# Minibinder variants against a bacterial SCP orthologue domain-containing protein

The target is a bacterial SCP orthologue domain-containing protein.

Target sequence: MLRDAVRALLTELSRRAPGRSVEVRIPPFGAIQCVAGPRHTRGTPPNVVETDPMTWLLVASGRLPWHEAVGAGRVRASGIRTDISEYLPLIDS

Starting minibinder sequence: SLSRLETRKFRALVMYFELKSNEPNLSPTQKAQLEEFEKIFKRKAAEAAGVKNPDDLTMDQAEDIIWEMDPKQMDALLKEMNAALAYYDALQ

Here is the predicted structure of the unmutated complex.
Amino acid sequence: MLRDAVRALLTELSRRAPGRSVEVRIPPFGAIQCVAGPRHTRGTPPNVVETDPMTWLLVASGRLPWHEAVGAGRVRASGIRTDISEYLPLIDS
Amino acid sequence: SLSRLETRKFRALVMYFELKSNEPNLSPTQKAQLEEFEKIFKRKAAEAAGVKNPDDLTMDQAEDIIWEMDPKQMDALLKEMNAALAYYDALQ
Repeated sequence: MLRDAVRALLTELSRRAPGRSVEVRIPPFGAIQCVAGPRHTRGTPPNVVETDPMTWLLVASGRLPWHEAVGAGRVRASGIRTDISEYLPLIDS
Repeated sequence: SLSRLETRKFRALVMYFELKSNEPNLSPTQKAQLEEFEKIFKRKAAEAAGVKNPDDLTMDQAEDIIWEMDPKQMDALLKEMNAALAYYDALQ
């Protein structure tokens, strides 16, 4: 169940925010690239968002606010342009 | 975009995972709410899968069955989940 749920939400994020400037990783179930803008080039720090499957479900659904999750260390955001909160939540009310 | 069925599955799972992910910090009322959600999940999953005793299911098995539910089964599950949510919200 978690694998399919995680992947469906990753697909929805990439649909809403198409691009290659941010990589979102939810091990072990998947990763996608998203968000318009300059794509990562060799020699620059990548923009990477990484979290666990349960946290991803809560953040993507809007039950755990993005900035709270990052501030508490539940989401690891590495790079200078990793804030994806404008595309959240991915589940419409 | 997410389908209506997918959205409903996510809502049911998020109701459960919001409590479960914070389990060490739950109040007694929230613990009772978590236990009620687990009972609903197991009972509805048992109905869907033809299992006679819901307690024969683990929560992982119940979650897998719920993810495969059709719209009618999902609507019945959400009706019970929302009723439980309303009950426990009134206690706070």

All structures and changes in binding described here come from computation, not experiment.

## The contact face of helix 1

Mutating binder Arg11 to Lys leaves predicted binding about unchanged, and the starting design remains the parent, the best design so far. Arg11, on helix 1, hydrogen-bonds to the backbone of target Asp92 and rests against Ser93, whereas lysine only grazes these loop residues. The hydrogen bond thus appears to contribute little here.

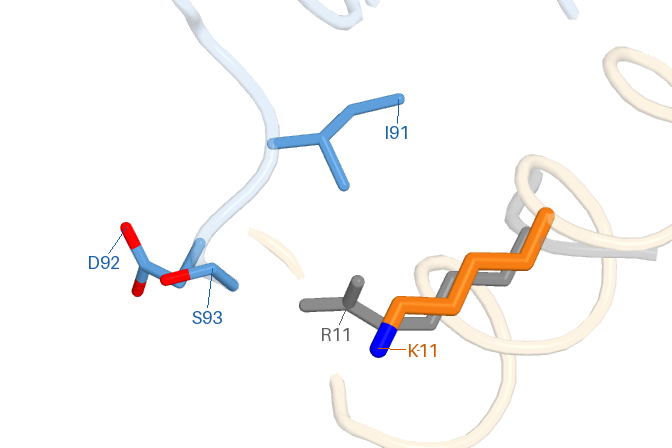
Binder Arg11 to Lys beside target Ile91, Asp92 and Ser93, with the old side chain in gray, the new one in orange and target residues in blue. In every panel, a dashed line is a polar contact in that particular model; the discussion ignores those that don't recur across predictions.

The Phe17 to Gln mutant is less likely to bind, by the model. In the parent, this helix 1 ring lies against target Met1, Leu2, Met54 and Leu57. The mutant cannot be placed reliably on the target, plausibly because a polar amide suits this hydrophobic patch poorly.

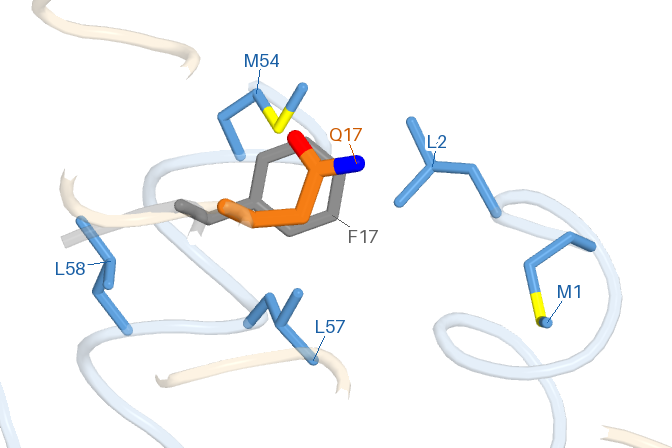
Binder Phe17 to Gln, with target Met1, Leu2, Met54, Leu57 and Leu58.

Changing binder Phe17 to Glu is predicted to diminish binding. Again, no dependable complex emerges. A carboxylate among the target's methionines and leucines would probably give up water without gaining a compensating partner.

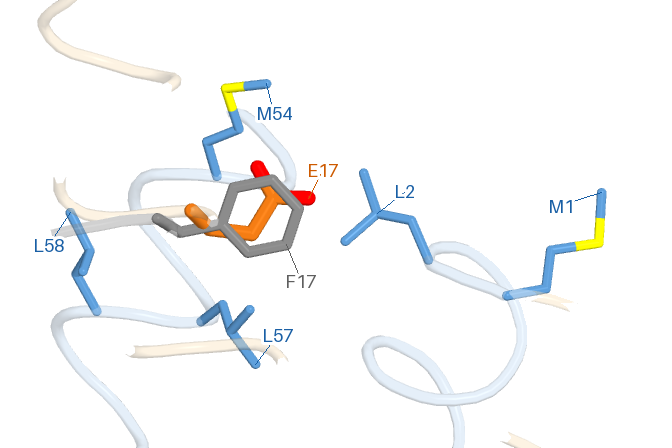
Binder Phe17 to Glu, with target Met1, Leu2, Met54, Leu57 and Leu58.

With binder Glu18 to Gln, predicted binding is reduced. The parent's glutamate touches target Leu58 and forms a salt bridge with target Arg63. Glutamine has a similar size but no charge, so loss of the bridge is the likely cause, although the mutant's placement is too uncertain to show this.

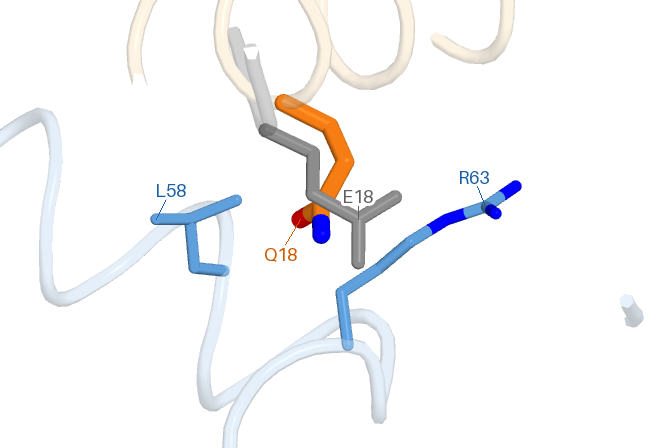
Binder Glu18 to Gln near target Leu58 and Arg63.

The Phe17 to Leu mutant is about as likely to bind as the parent, by the model, and is not carried forward. Leucine keeps the contact with target Met54 but loses those with Met1, Leu2 and Leu57. Set beside the polar substitutions, this suggests that position 17 needs hydrophobic character but not an aromatic ring.

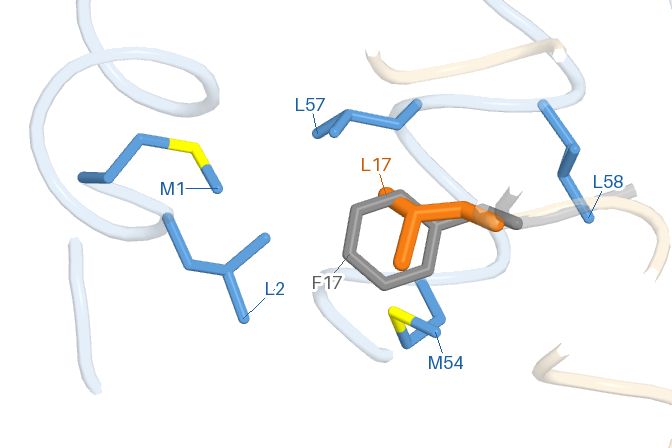
Binder Phe17 to Leu, with target Met1, Leu2, Met54, Leu57 and Leu58.

Mutating binder Phe10 to Tyr reduces predicted binding. Phe10 extends from helix 1 to a nonpolar surface formed by target Ala5, Leu9 and Ile91. No reliable bound arrangement is found for the mutant, whose added hydroxyl may be too bulky or too polar for this site.

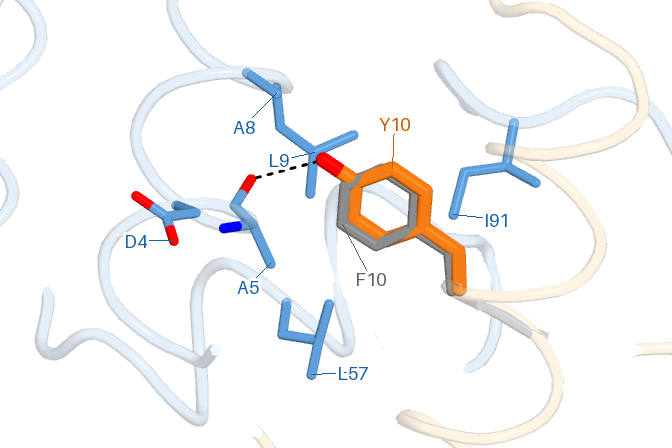
Binder Phe10 to Tyr, with target residues including Ala5, Ala8, Leu9 and Ile91.

## Helix 3 and the two N-termini

Binder Glu63 to Leu is predicted to boost binding greatly, and this mutant becomes the parent. Both side chains reach from helix 3 to target Met1, so the partner stays the same while the chemistry changes. Leucine presumably offers the methionine a better nonpolar surface and avoids the cost of partly burying a charge.

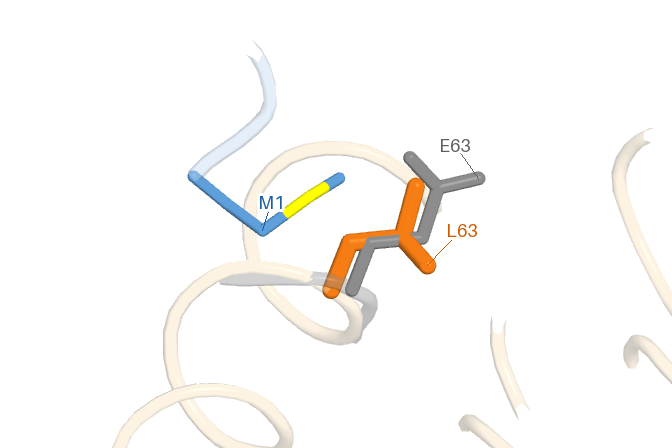
Binder Glu63 to Leu beside target Met1.

The Ser1 to Tyr mutant is less likely to bind than the new parent, by the model. Serine, in the binder's N-terminal loop, only brushes target Glu12 and Arg15, while the tyrosine residue hydrogen-bonds to Glu12 through its own backbone. These contacts do not explain the decline.

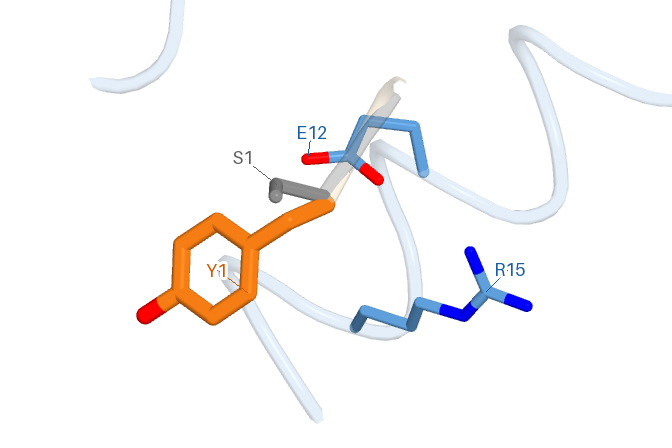
Binder Ser1 to Tyr near target Glu12 and Arg15.

## The middle of helix 1

Changing binder Glu18 to Lys sharply reduces predicted binding. The salt bridge to target Arg63 gives way to a positive charge close to that arginine, which should repel it. Together with the glutamine mutant, this points to a need for negative charge at position 18.

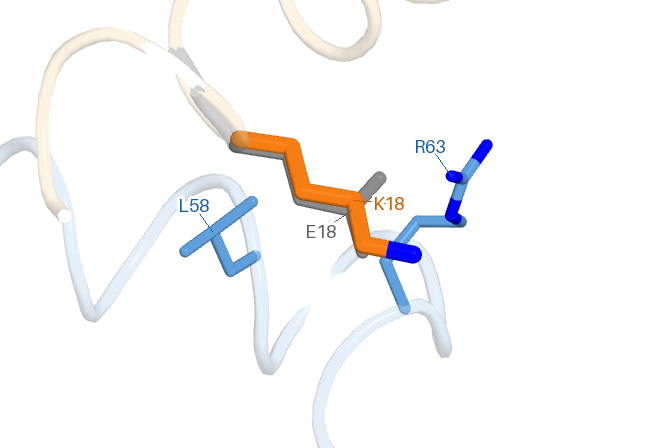
Binder Glu18 to Lys near target Leu58 and Arg63.

With binder Phe10 to Ile, predicted binding is improved, and the mutation joins Leu63 in the parent. Before the change, the ring contacts target Ala5, Ala8, Leu9 and Ile91; isoleucine retains all but Ala8. Nearby, binder Leu2 shifts from target Ile91 to Ala8 and makes a backbone hydrogen bond to Glu12. Binder Leu13 gains target Leu57, while binder Phe17 loses target Met1. A smaller nonpolar side chain may let the helix settle more favorably, which would also fit the tyrosine result.

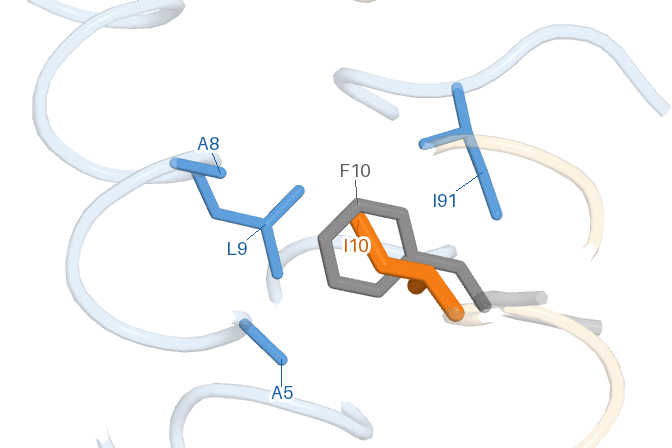
Binder Phe10 to Ile, with target Ala5, Ala8, Leu9 and Ile91.

The Phe17 to Val mutant is far more likely to bind, by the model, and becomes the parent. In the preceding parent, the ring's only steady partner is target Met54, whereas valine meets both Met54 and Leu58. A compact, β-branched hydrophobic residue seems to fit this target helix well. Leucine made no clear difference at this position, but in a different parent, so the two cannot be compared directly.

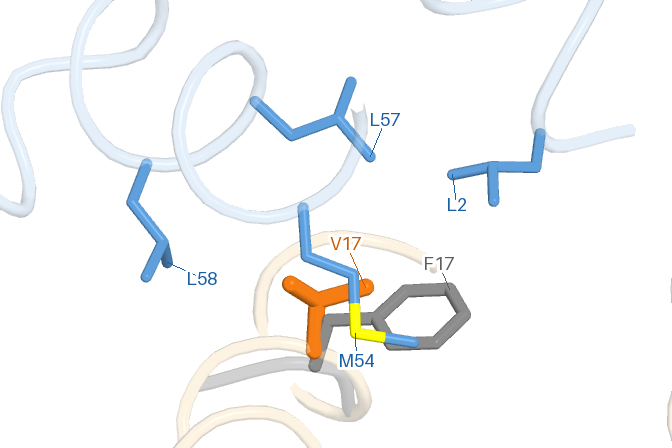
Binder Phe17 to Val, with target Leu2, Met54, Leu57 and Leu58.

## The N-terminal loop and helix 4

Mutating binder Leu2 to Lys is predicted to diminish binding. Leucine lies against target Ala8 and Glu12, but lysine finds no lasting partner, despite the acidic Glu12. Binder Ser1 also loses target Arg15, and binder Asp64 is no longer close to the like-charged target Asp4. The loop probably relies on a hydrophobic anchor.

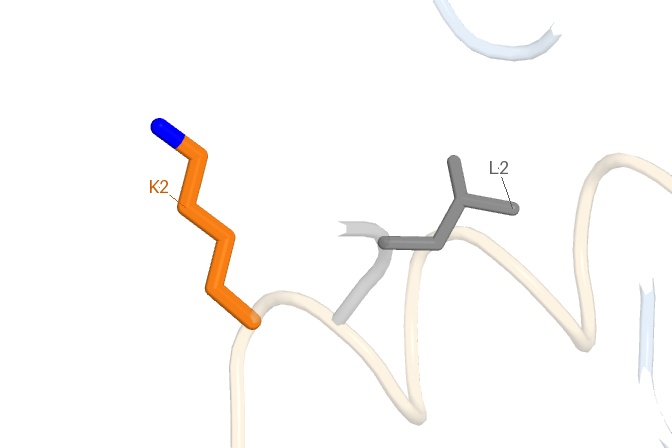
Binder Leu2 to Lys, with the old binder laid onto the new pose and no target residue near enough to draw.

Binder Leu78 to Glu leaves predicted binding essentially unchanged, and the parent is retained. Neither side chain at this helix 4 position makes a steady contact with the target, which probably explains why the added charge is tolerated.

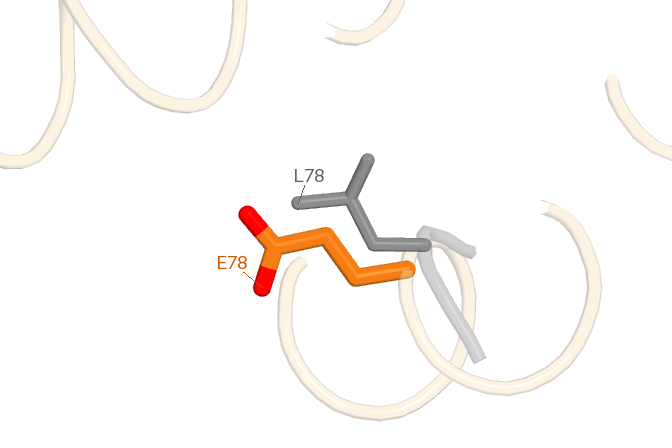
Binder Leu78 to Glu, with no target residue near enough to draw.

For binder Leu85 to Gln, the model predicts no appreciable change, so leucine stays. This position is also on helix 4 and has no persistent target partner before or after the mutation.

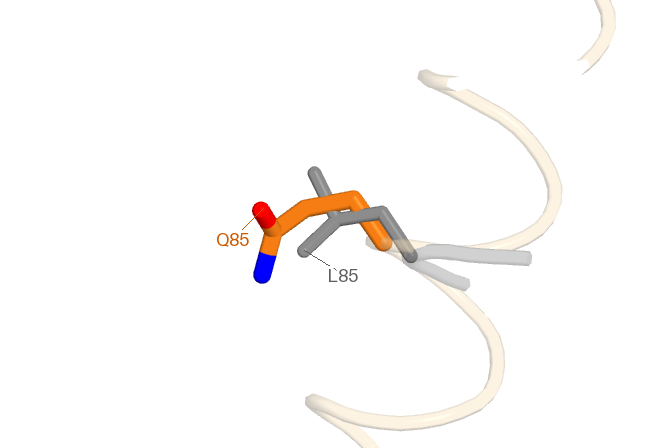
Binder Leu85 to Gln, with no target residue in drawing range.

## The edges of the interface

The Lys20 to Trp mutant shows reduced predicted binding. Both residues reach from binder helix 1 to target Met54, but with tryptophan present, the neighboring binder Ser21 loses its own contact with that methionine. The bulky indole may crowd this end of the interface.

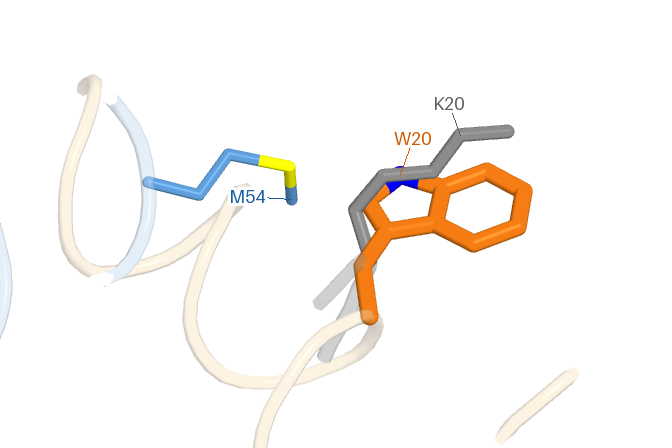
Binder Lys20 to Trp beside target Met54.

Changing binder Ser21 to Ala has little effect on predicted binding and is not carried forward. Alanine touches target Met54 as serine does, suggesting that the hydroxyl is dispensable. Binder Asp64 also moves away from target Asp4, with no evident benefit.

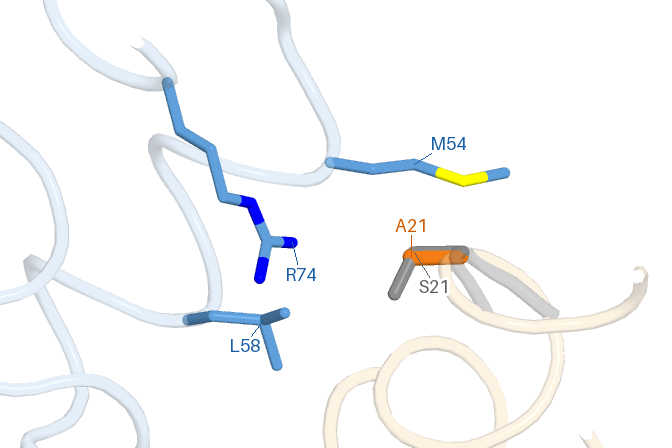
Binder Ser21 to Ala, with target Met54, Leu58 and Arg74.

With binder Leu2 to Ile, predicted binding is about the same, and the parent stands. Isoleucine keeps target Ala8 and Glu12 and adds Leu9 and Ile91, while binder Ile10 also picks up Ile91. Either aliphatic residue seems able to anchor the loop, and the extra contacts bring no clear advantage.

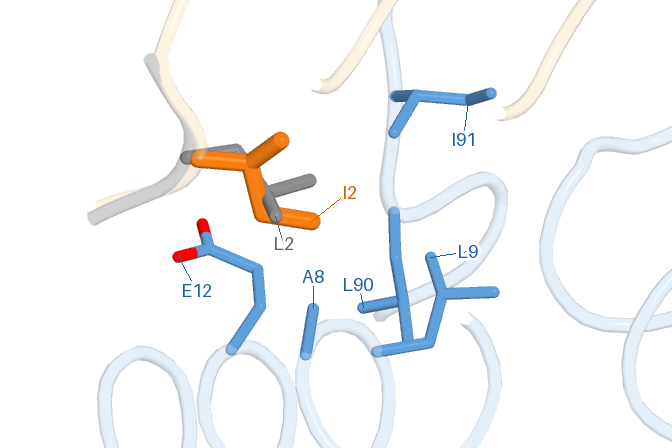
Binder Leu2 to Ile, with target Ala8, Leu9, Glu12, Leu90 and Ile91.

The Leu63 to Tyr mutant is about as likely to bind as the parent, by the model, so leucine is kept. Leucine sits against target Met1, which tyrosine only skims. Binder Leu13, Ile66 and Trp67 lose their contacts with Met1, while binder Asp60 gains one and Trp67 reaches target Ala8. These shifts may offset each other. Since tyrosine does about as well as leucine, the earlier gain at this position may owe much to removing the glutamate's charge.

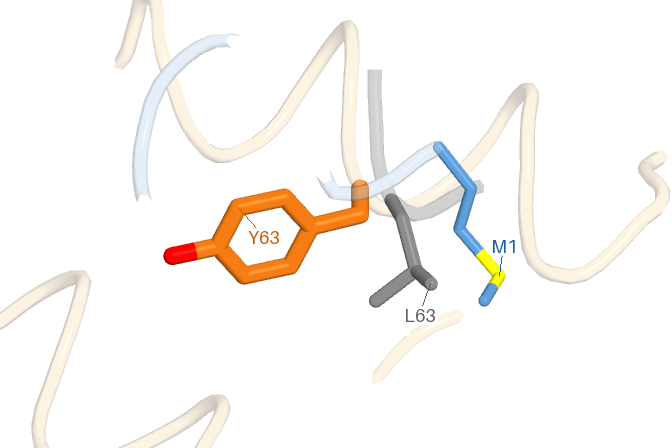
Binder Leu63 to Tyr beside target Met1.

## The whole interface

The best design overall carries Phe10 to Ile, Phe17 to Val and Glu63 to Leu. By the model, it is far more likely to bind than the starting design, and its interface is predicted with confidence.

Final minibinder sequence: SLSRLETRKIRALVMYVELKSNEPNLSPTQKAQLEEFEKIFKRKAAEAAGVKNPDDLTMDQALDIIWEMDPKQMDALLKEMNAALAYYDALQ

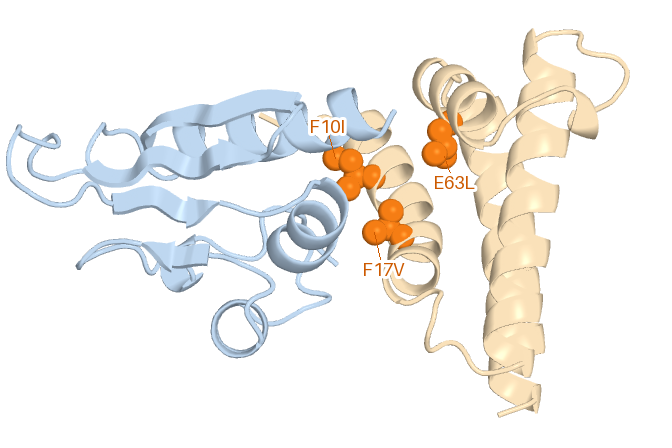
The final complex, with the target in pale blue, the binder in pale orange and the side chains that differ from the start as orange spheres.

The predictions favor a binder whose helix 1 presents compact hydrophobic side chains: Ile10 against target Ala5 and Leu9, and Val17 against target Met54 and Leu58. Binder Leu13 and Val14 fill the space between them, though neither is varied here. Next to this nonpolar strip, binder position 18 does best with glutamate, which pairs with target Arg63.

On helix 3, the predictions favor an uncharged, largely hydrophobic residue such as leucine or tyrosine at position 63, beside target Met1. Binder Asp64, Ile66 and Trp67 also engage that methionine, but their importance is untested. Binder position 2 is best served by leucine or isoleucine. Lysine at 11, alanine at 21 and polar residues at 78 and 85 make little predicted difference.

The binder changes to avoid, by the model, are polar or charged residues at 17, loss or reversal of the charge at 18, lysine at 2, tyrosine at 1 or 10, and tryptophan at 20.